# Side-chain swaps in a minibinder against elongation factor Tu

The target is elongation factor Tu from Burkholderiales.

Target sequence: MNRSADAEVLLHLVATEMGGKNRPVKSGYRPVYAIREDYWTSTNHDFLDVVEFAPGQIGRAHVWFLSPEVYPKSLWVGREMSVAEGNRVVGKAVVVKVLNPLLVAEKN

Starting binder: GLSKKEKEEELQKEFKLWVKHFKKLVKFIREMAKNPDFEGQLLGALKDLRQVVDYMYKKFGKKPKNKKIVKILDKKYKKLVKEVLQ

Predicted starting complex, target first:
């Protein structure tokens, strides 16, 4: 990506035997995140620890949201969002850092 | 709060951001469509784009000028689906 990342997440991919993906993914991975209850938004990833991220793994990634300005103040440390390819939920992401100030929410 | 006029101005600012978002997502989809390794992710992005159009109808479609633009975006969505899914 040409701009600074929006967030750092701890990405969890569901193991293949538990219904997850069949193959690893590389940086450039573009799943959708449940940014709102009824809204899934496109993302891009740069994996911080590995070249290939396998089903069943947990690891850190930098994440870009395509248009942060349309869902401002939507992230906080510890926020959990489902991760999907089409209709298939393949994992979850837990926010570790919110790097884009536009996305910072206040939480109790 | 905001006056009625200020609320309408904020709605139009938001509308412009969503039009820009639509355009970015079309570009994102076209890039993904060039590489078969993205097939599952491409389907997700197309559903995202459908969701964007539906949301824009619901949120901004009360104003006739906005609704006309959303109808144009809807046609662009349908054309894009045909192009990338053959």
């Amino acid at each position: 990506m040409n701009r600074s990342a929006d967030a750092e997440v701890l990405l969890h991919l569901v193991a293949t035997e538990m219904g997850g993906k069949n193959r690893p993914v590389k940086s450039g991975y573009r799943p959708v995140y449940a940014i709102r209850e009824d809204y899934w938004t496109s993302t891009n990833h740069d994996f911080l620890d590995v070249v290939e991220f396998a089903p069943g793994q947990i690891g850190r990634a930098h994440v870009w949201f395509l248009s942060p300005e349309v869902y401002p103040k939507s992230l906080w440390v510890g926020r959990e969002m489902s991760v999907a390819e089409g209709n298939r939920v393949v994992g979850k992401a837990v926010v570790v850092k919110v790097l884009n100030p536009l996305l910072v929410a206040e939480k109790n | 709060g905001l006056s009625k006029k200020e609320k309408e101005e904020e709605l139009q600012k938001e509308f412009k951001l969503w039009v820009k978002h639509f355009k970015k997502l079309v570009k994102f989809i076209r890039e993904m469509a060039k590489n078969p390794d993205f097939e599952g992710q491409l389907l997700g992005a197309l559903k995202d784009l459908r969701q964007v159009v539906d949301y824009m109808y619901k949120k901004f479609g009360k104003k006739p000028k906005n609704k006309k633009i959303v109808k144009i975006l809807d046609k662009k969505y349908k054309k894009l689906v045909k192009e990338v899914l053959q």

All structures and outcomes here are computed predictions, not measurements.

## Lys24His and Leu25Phe

What happens when the binder's first helix takes Lys24His and Leu25Phe? The design ranks far lower than the starting binder, which remains the template, the best design so far and the base for the next trial.

Originally, both residues lie against target Leu66, and Lys24 forms a salt bridge with target Glu69. The variant cannot be placed reliably on the target, so its contacts offer no explanation and neither swap can be singled out.

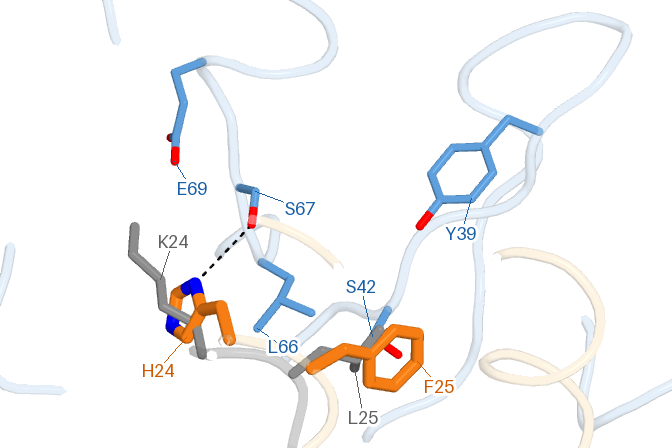
Lys24His and Leu25Phe near target Leu66, Ser67 and Glu69, with old side chains gray, new ones orange and target residues blue. Dashes in these pictures mark polar contacts in a single prediction; the text follows the consensus of the predictions, so the two can differ.

## Lys24Val and Lys47Pro

How does the binder fare with Lys24Val and Lys47Pro? The pair is expected to reduce affinity and is set aside.

Val24 still touches target Leu66 but has no charge to pair with target Glu69. In the binder's second helix, Lys47 hydrogen-bonds to target Asn87, whereas Pro47 makes no lasting contact. Binder Asp48 gains a contact with target Tyr39, but the lost polar links, or proline's tendency to disturb a helix, may outweigh it.

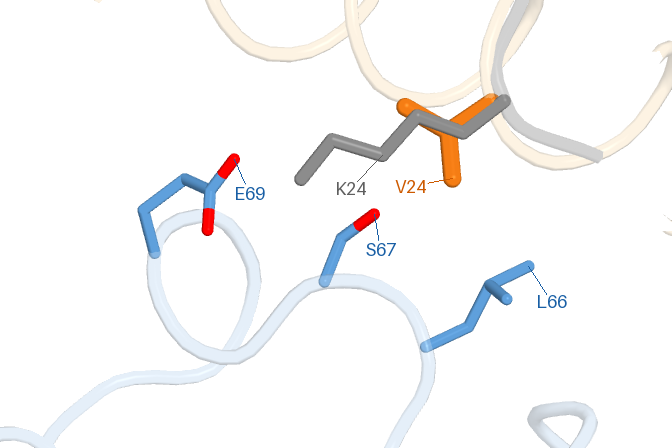
Lys24Val beside target Leu66, Ser67 and Glu69.

## Phe28Tyr

What does adding a hydroxyl through Phe28Tyr do? Predicted affinity is about the same, and the template keeps Phe28.

Either ring, projecting from the first helix, rests against target Arg30, Ser42 and Leu66. Tyrosine adds a hydrogen bond to the backbone of target Thr43, and binder Lys24 gains one to target Ser67. Such bonds replace bonds to water, which may be why they bring no clear benefit.

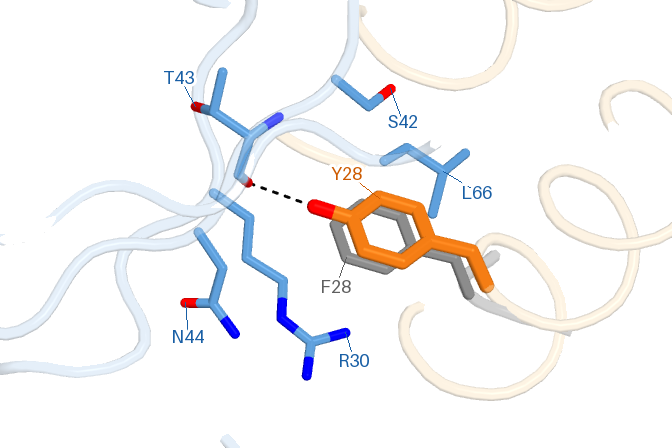
Phe28Tyr among target Arg30, Ser42, Thr43 and Leu66.

## Leu25Met and Phe28Glu

What follows from combining Leu25Met with Phe28Glu? Predicted affinity decreases sharply, so neither is kept.

Met25 preserves leucine's contact with target Leu66. Glu28 hydrogen-bonds to target Ser42 but gives up the ring's packing against target Arg30, Ser42 and Leu66. On the second helix, binder Gln41 and Asp48 lose some of their contacts too. A charged group probably covers this patch poorly, although methionine may share the blame.

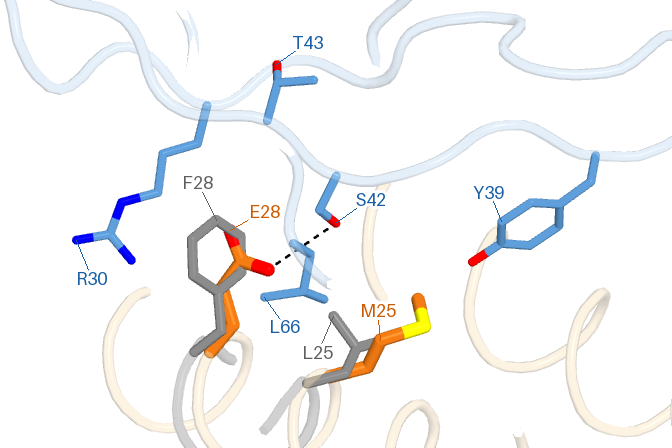
Phe28Glu and Leu25Met with target Arg30, Ser42 and Leu66.

## Leu25Gln and Lys47Glu

Where do Leu25Gln and Lys47Glu leave the design? It comes out far behind in the prediction, and the template stands.

Gln25 still reaches target Leu66, but sets a polar amide against a hydrophobic side chain. Glu47 only grazes target Asn87, to which lysine donates a hydrogen bond, and binder Asp48 loses its hydrogen bonds to target Ser42. Either the added polarity or the reversed charge could be responsible.

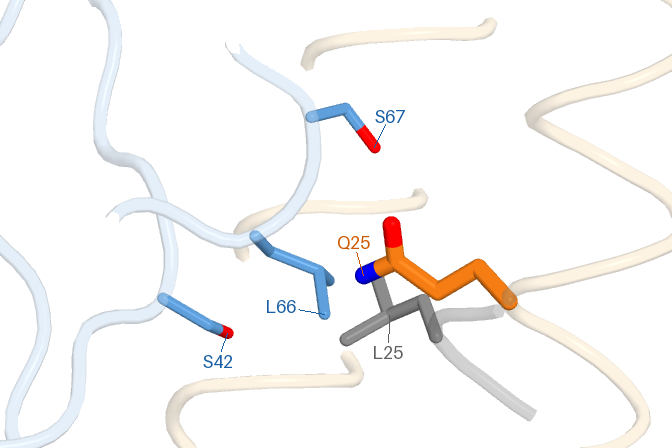
Leu25Gln near target Ser42, Leu66 and Ser67.

## Leu25Phe

What does Leu25Phe do alone? It is expected to hurt greatly, and leucine stays.

The ring keeps the contact with target Leu66 and extends to target Ser42. New contacts appear elsewhere, including a hydrogen bond from binder Tyr55 to target Arg36. However, binder Lys24 no longer lies against target Leu66, nor binder Gln41 against target Arg30 and Glu85. The bulkier side chain seems to shift how both helices sit, and could by itself account for the first trial's result.

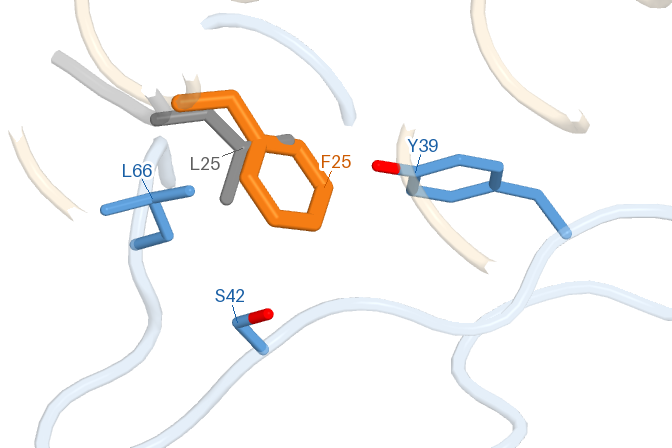
Leu25Phe with target Tyr39, Ser42 and Leu66.

## Lys24Arg and Phe28Trp

How does the prediction respond to Lys24Arg with Phe28Trp? The pair is expected to enhance affinity, and this design becomes the template.

Arg24 retains the salt bridge to target Glu69 and the contact with target Leu66, adding hydrogen bonds to the target's Leu66 backbone and Ser67. Trp28 covers the same target residues as phenylalanine and spreads onto Thr43 and Asn44. Each swap extends the existing chemistry, with more hydrogen-bond donors or a broader ring. Either or both could explain the gain.

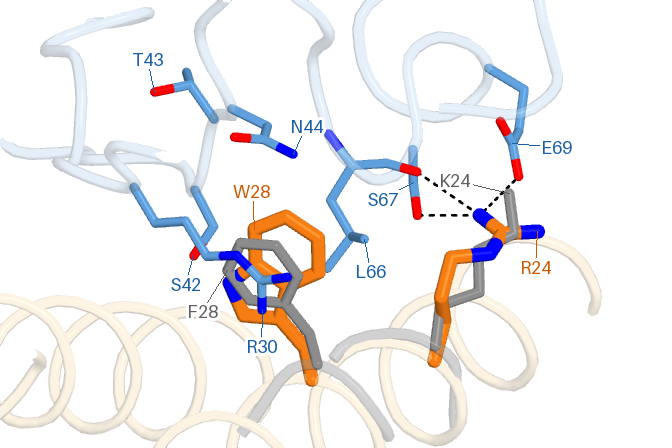
Phe28Trp and Lys24Arg with target Arg30, Thr43, Asn44, Leu66, Ser67 and Glu69.

## Phe38Leu and Tyr55His

What is the effect of Phe38Leu together with Tyr55His? The design ranks about level with the template, which is retained.

Phe38, in the binder's loop, leans on target Arg30, while Tyr55 in the second helix only brushes target Arg36 and Tyr39. Neither replacement stays in contact with the target, suggesting that these aromatic side chains contribute little.

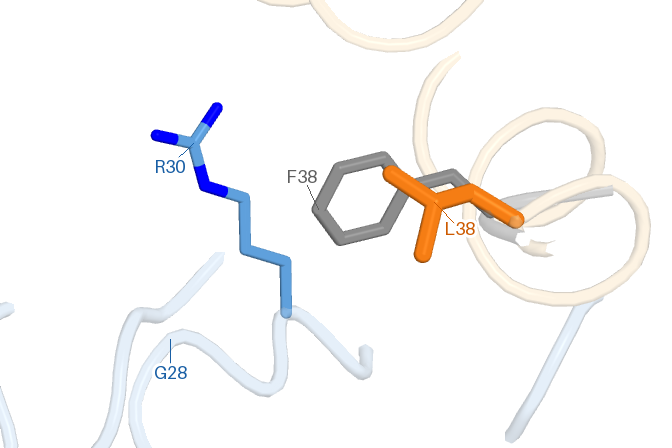
Phe38Leu near target Gly28 and Arg30.

## Phe38Tyr

What if the same loop position takes Phe38Tyr? Predicted affinity hardly moves, and the swap is not carried forward.

Tyr38 remains against target Arg30 and also meets target Gly28, hydrogen-bonding to its backbone. Meanwhile, the backbone hydrogen bond between binder Gly40 and target Gly86 disappears. Gain and loss may cancel, or, as the leucine variant also suggests, this position may simply be tolerant.

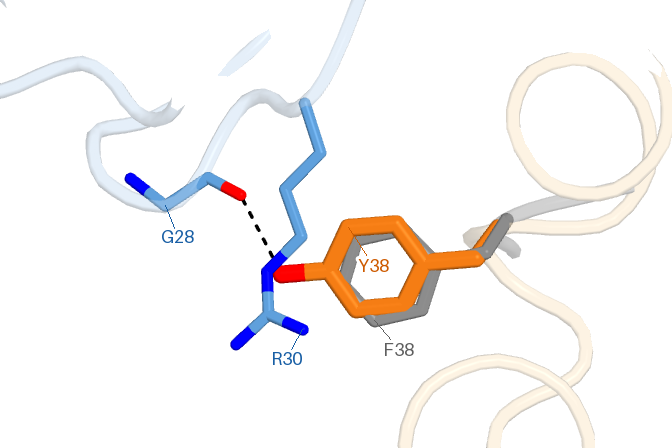
Phe38Tyr beside target Gly28 and Arg30.

## Glu31Asp and Leu43Phe

Do Glu31Asp and Leu43Phe change the ranking? They leave it essentially unchanged, and the template stays as it is.

Shortening binder Glu31 reduces its salt bridge with target Arg30 to a faint contact. Binder residue 43 only skims target Gly86, whether as leucine or phenylalanine, and binder Gly40 loses its backbone bond to that glycine. The salt bridge appears dispensable here, perhaps because water competes for its charges.

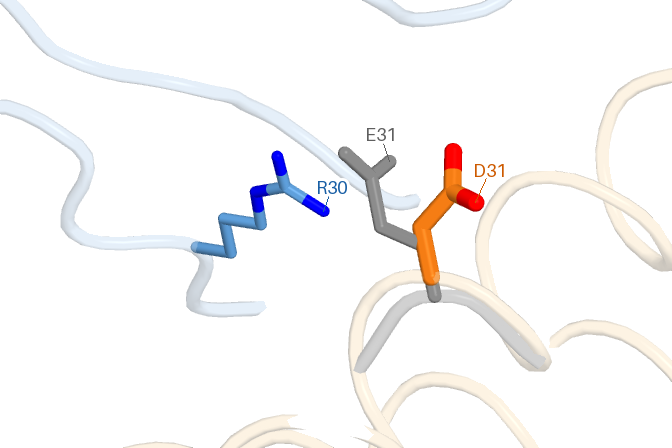
Glu31Asp next to target Arg30.

## Val52Ala

What comes of trimming a second-helix side chain with Val52Ala? The design comes out ahead in the prediction, so Ala52 joins Arg24 and Trp28 in the template.

Valine scarcely reaches target Tyr39, whereas the backbone of Ala52 hydrogen-bonds to it. Binder Asp48 also gains packing and a backbone hydrogen bond with that tyrosine, plus a hydrogen bond to target Thr41. The small side chain plausibly lets the helix settle closer to the target strand, and alanine's preference for helices may contribute.

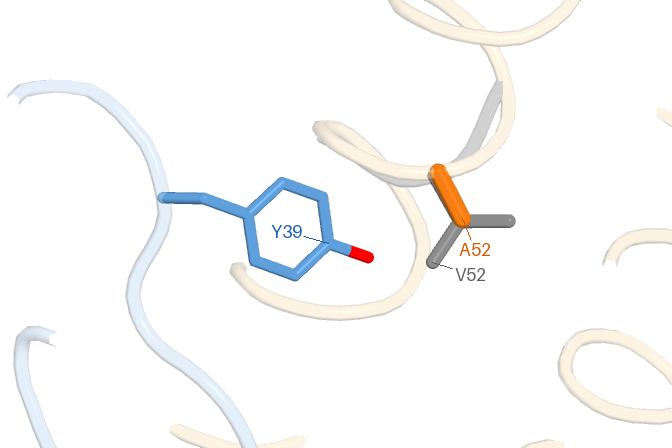
Val52Ala beside target Tyr39.

## Gln41Glu

How does turning an amide into an acid with Gln41Glu play out? It is expected neither to help nor to hurt, and Gln41 stays.

Glu41 still lies along target Tyr29 and Arg30, but loses glutamine's hydrogen bond to the Arg30 backbone and brings a negative charge near target Glu85. Binder His21 also loses its bond to target Tyr39, and binder Trp28 its contact with target Thr43. These changes look unfavorable and do not explain the level result.

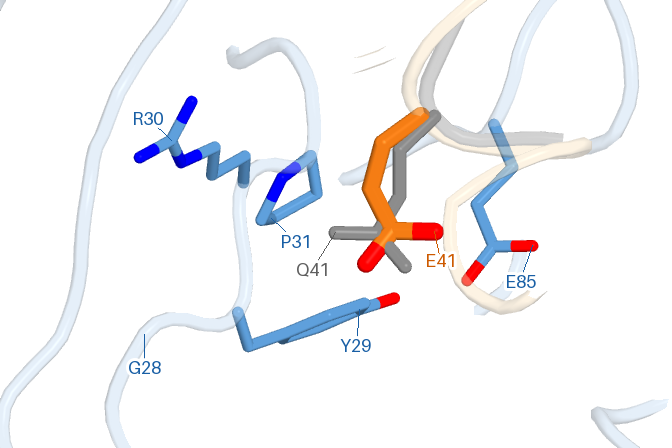
Gln41Glu among target Tyr29, Arg30 and Glu85.

## Gly40Lys and Gln51Lys

What happens when Gly40Lys and Gln51Lys add positive charge to the second helix? Predicted affinity decreases, and both swaps are dropped.

Lys40 touches target Glu85, but lacks glycine's backbone bond to target Gly86 and sits near the similarly charged target Arg88. Lys51 keeps its contact with target Tyr39 while losing glutamine's packing against target Trp40 and the hydrogen bond to its backbone. Binder Asp48 and Ala52 lose hydrogen bonds to the same strand. Repulsion, a looser fit along the strand, or both may be at work.

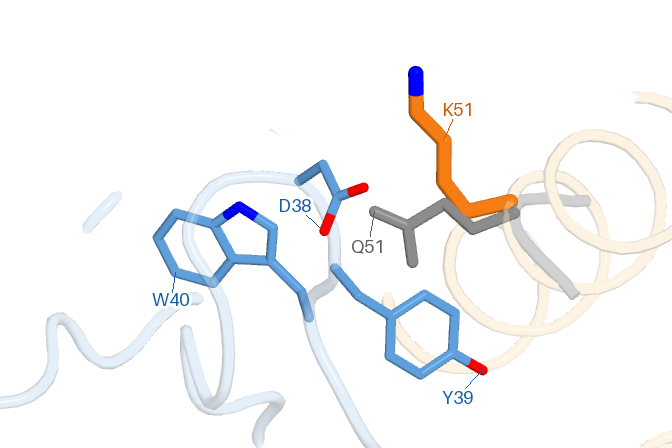
Gln51Lys near target Asp38, Tyr39 and Trp40.

## Gly40Asp and Asp48Ser

How do Gly40Asp and Asp48Ser compare with the template? The prediction is roughly a tie, so neither is adopted.

Asp40 trades the backbone bond with target Gly86 for a salt bridge to target Arg23, though it lies near the negative target Glu85. Ser48 gives up aspartate's bonds to target Thr41 and Ser42, but still hydrogen-bonds to target Tyr39 and now reaches the backbone of target Trp40. The new polar links may compensate for the old, or one swap may mask the other.

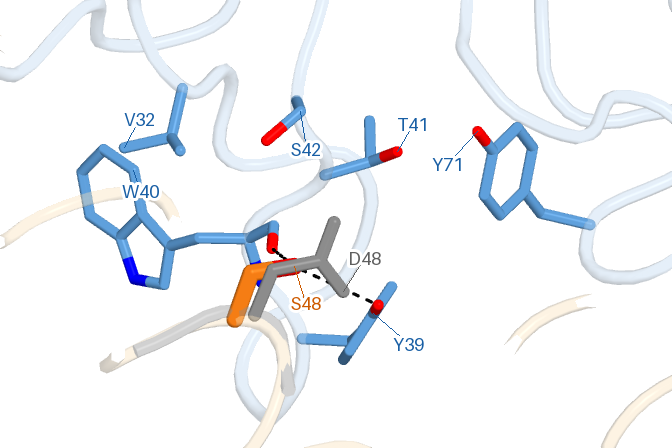
Asp48Ser with target Tyr39, Trp40, Thr41 and Ser42.

## Pro64Ala

Does Pro64Ala, in the binder's third helix, make a difference? The design ranks about the same, and the template keeps proline.

Neither residue makes a persistent contact with the target. Alanine generally suits helices better, but any such effect apparently does not reach the interface.

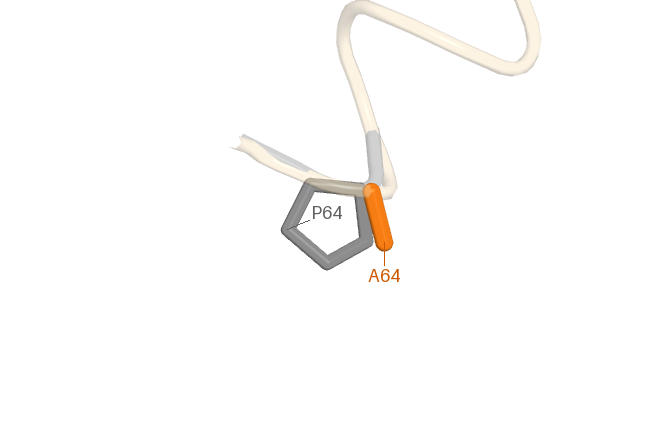
Pro64Ala, with no target residue close enough to be drawn.

## Gln51Val

What does the single swap Gln51Val bring? It is expected to reduce affinity, so Gln51 is retained.

Like lysine before it, Val51 touches target Tyr39 but neither lies against target Trp40 nor bonds to its backbone. Binder Lys47 also loses contact with that tryptophan, and binder Asp48 loses some hydrogen bonding to target Tyr39 and Thr41. Both replacements fit the idea that glutamine's reach and amide help hold the second helix along this strand.

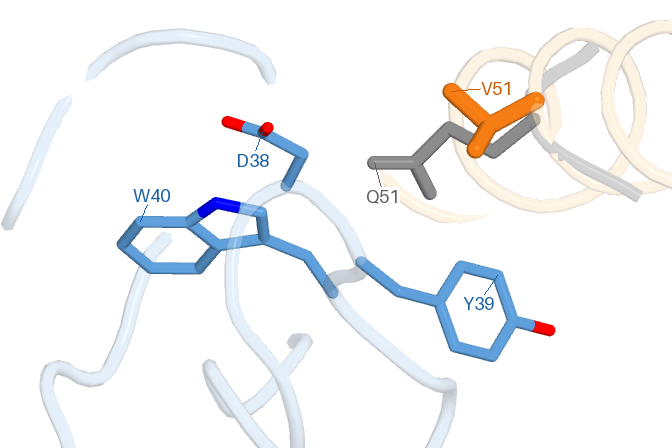
Gln51Val beside target Asp38, Tyr39 and Trp40.

## Trp28Phe and Asp48Glu

What results from pairing the reversal Trp28Phe with Asp48Glu? Predicted affinity holds about steady, and the template is unchanged.

Phe28 gives up target Thr43 and Asn44 but still covers target Arg30, Ser42 and Leu66. Glu48 preserves the side-chain hydrogen bonds to target Tyr39, Thr41 and Ser42. It also meets target Trp40, as binder Lys47 and Gln51 lose their packing there. The result hints that tryptophan is not essential at binder position 28, although Glu48 could be offsetting its removal.

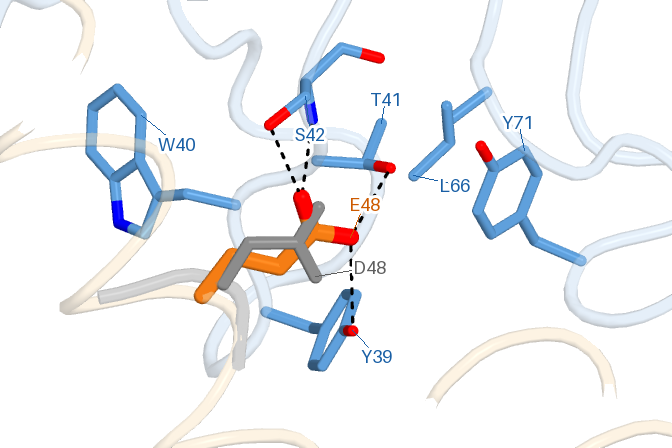
Asp48Glu among target Tyr39, Trp40, Thr41 and Ser42.

## The design with Lys24Arg, Phe28Trp and Val52Ala

The best design overall carries Lys24Arg, Phe28Trp and Val52Ala. It ranks far higher than the starting binder, and its interface is predicted with confidence.

Final sequence: GLSKKEKEEELQKEFKLWVKHFKRLVKWIREMAKNPDFEGQLLGALKDLRQAVDYMYKKFGKKPKNKKIVKILDKKYKKLVKEVLQ

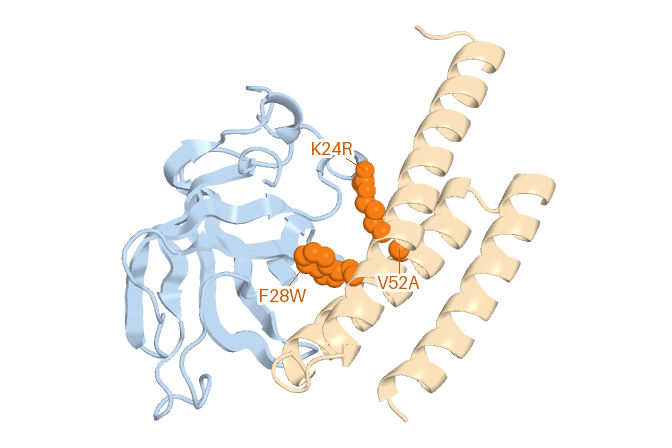
The whole final complex, with the target pale blue, the binder pale orange and the side chains that differ from the start as orange spheres.

## What this target wants from a binder

On the binder's first helix, the predictions favor Arg24, Leu25 and an aromatic residue 28 gathered around target Leu66. Arginine also reaches target Ser67 and Glu69, while the ring covers target Arg30 and Ser42. Arg24 and Trp28 are expected to help as a pair, though their separate shares are unknown. Binder Leu17, Trp18 and His21 also line the interface but are untested.

On the second helix, the predictions favor a close, hydrogen-bonded fit along the target strand from Tyr39 to Ser42: a small alanine at binder position 52, glutamine at 51 and a hydrogen-bonding side chain at 48, where serine and glutamate appear tolerated in paired swaps. Lys47 seems worth keeping, although its replacements rank lower only in combination with other swaps. Binder positions 31, 38, 41, 43, 55 and 64 look tolerant of the changes tried.

The predictions most directly disfavor phenylalanine at binder position 25 and valine at 51. With less certainty, because the swaps come in pairs, they also argue against other replacements of Leu25, losing the positive charge at 24, an acid at 28, proline or glutamate at 47, and lysines at 40 and 51.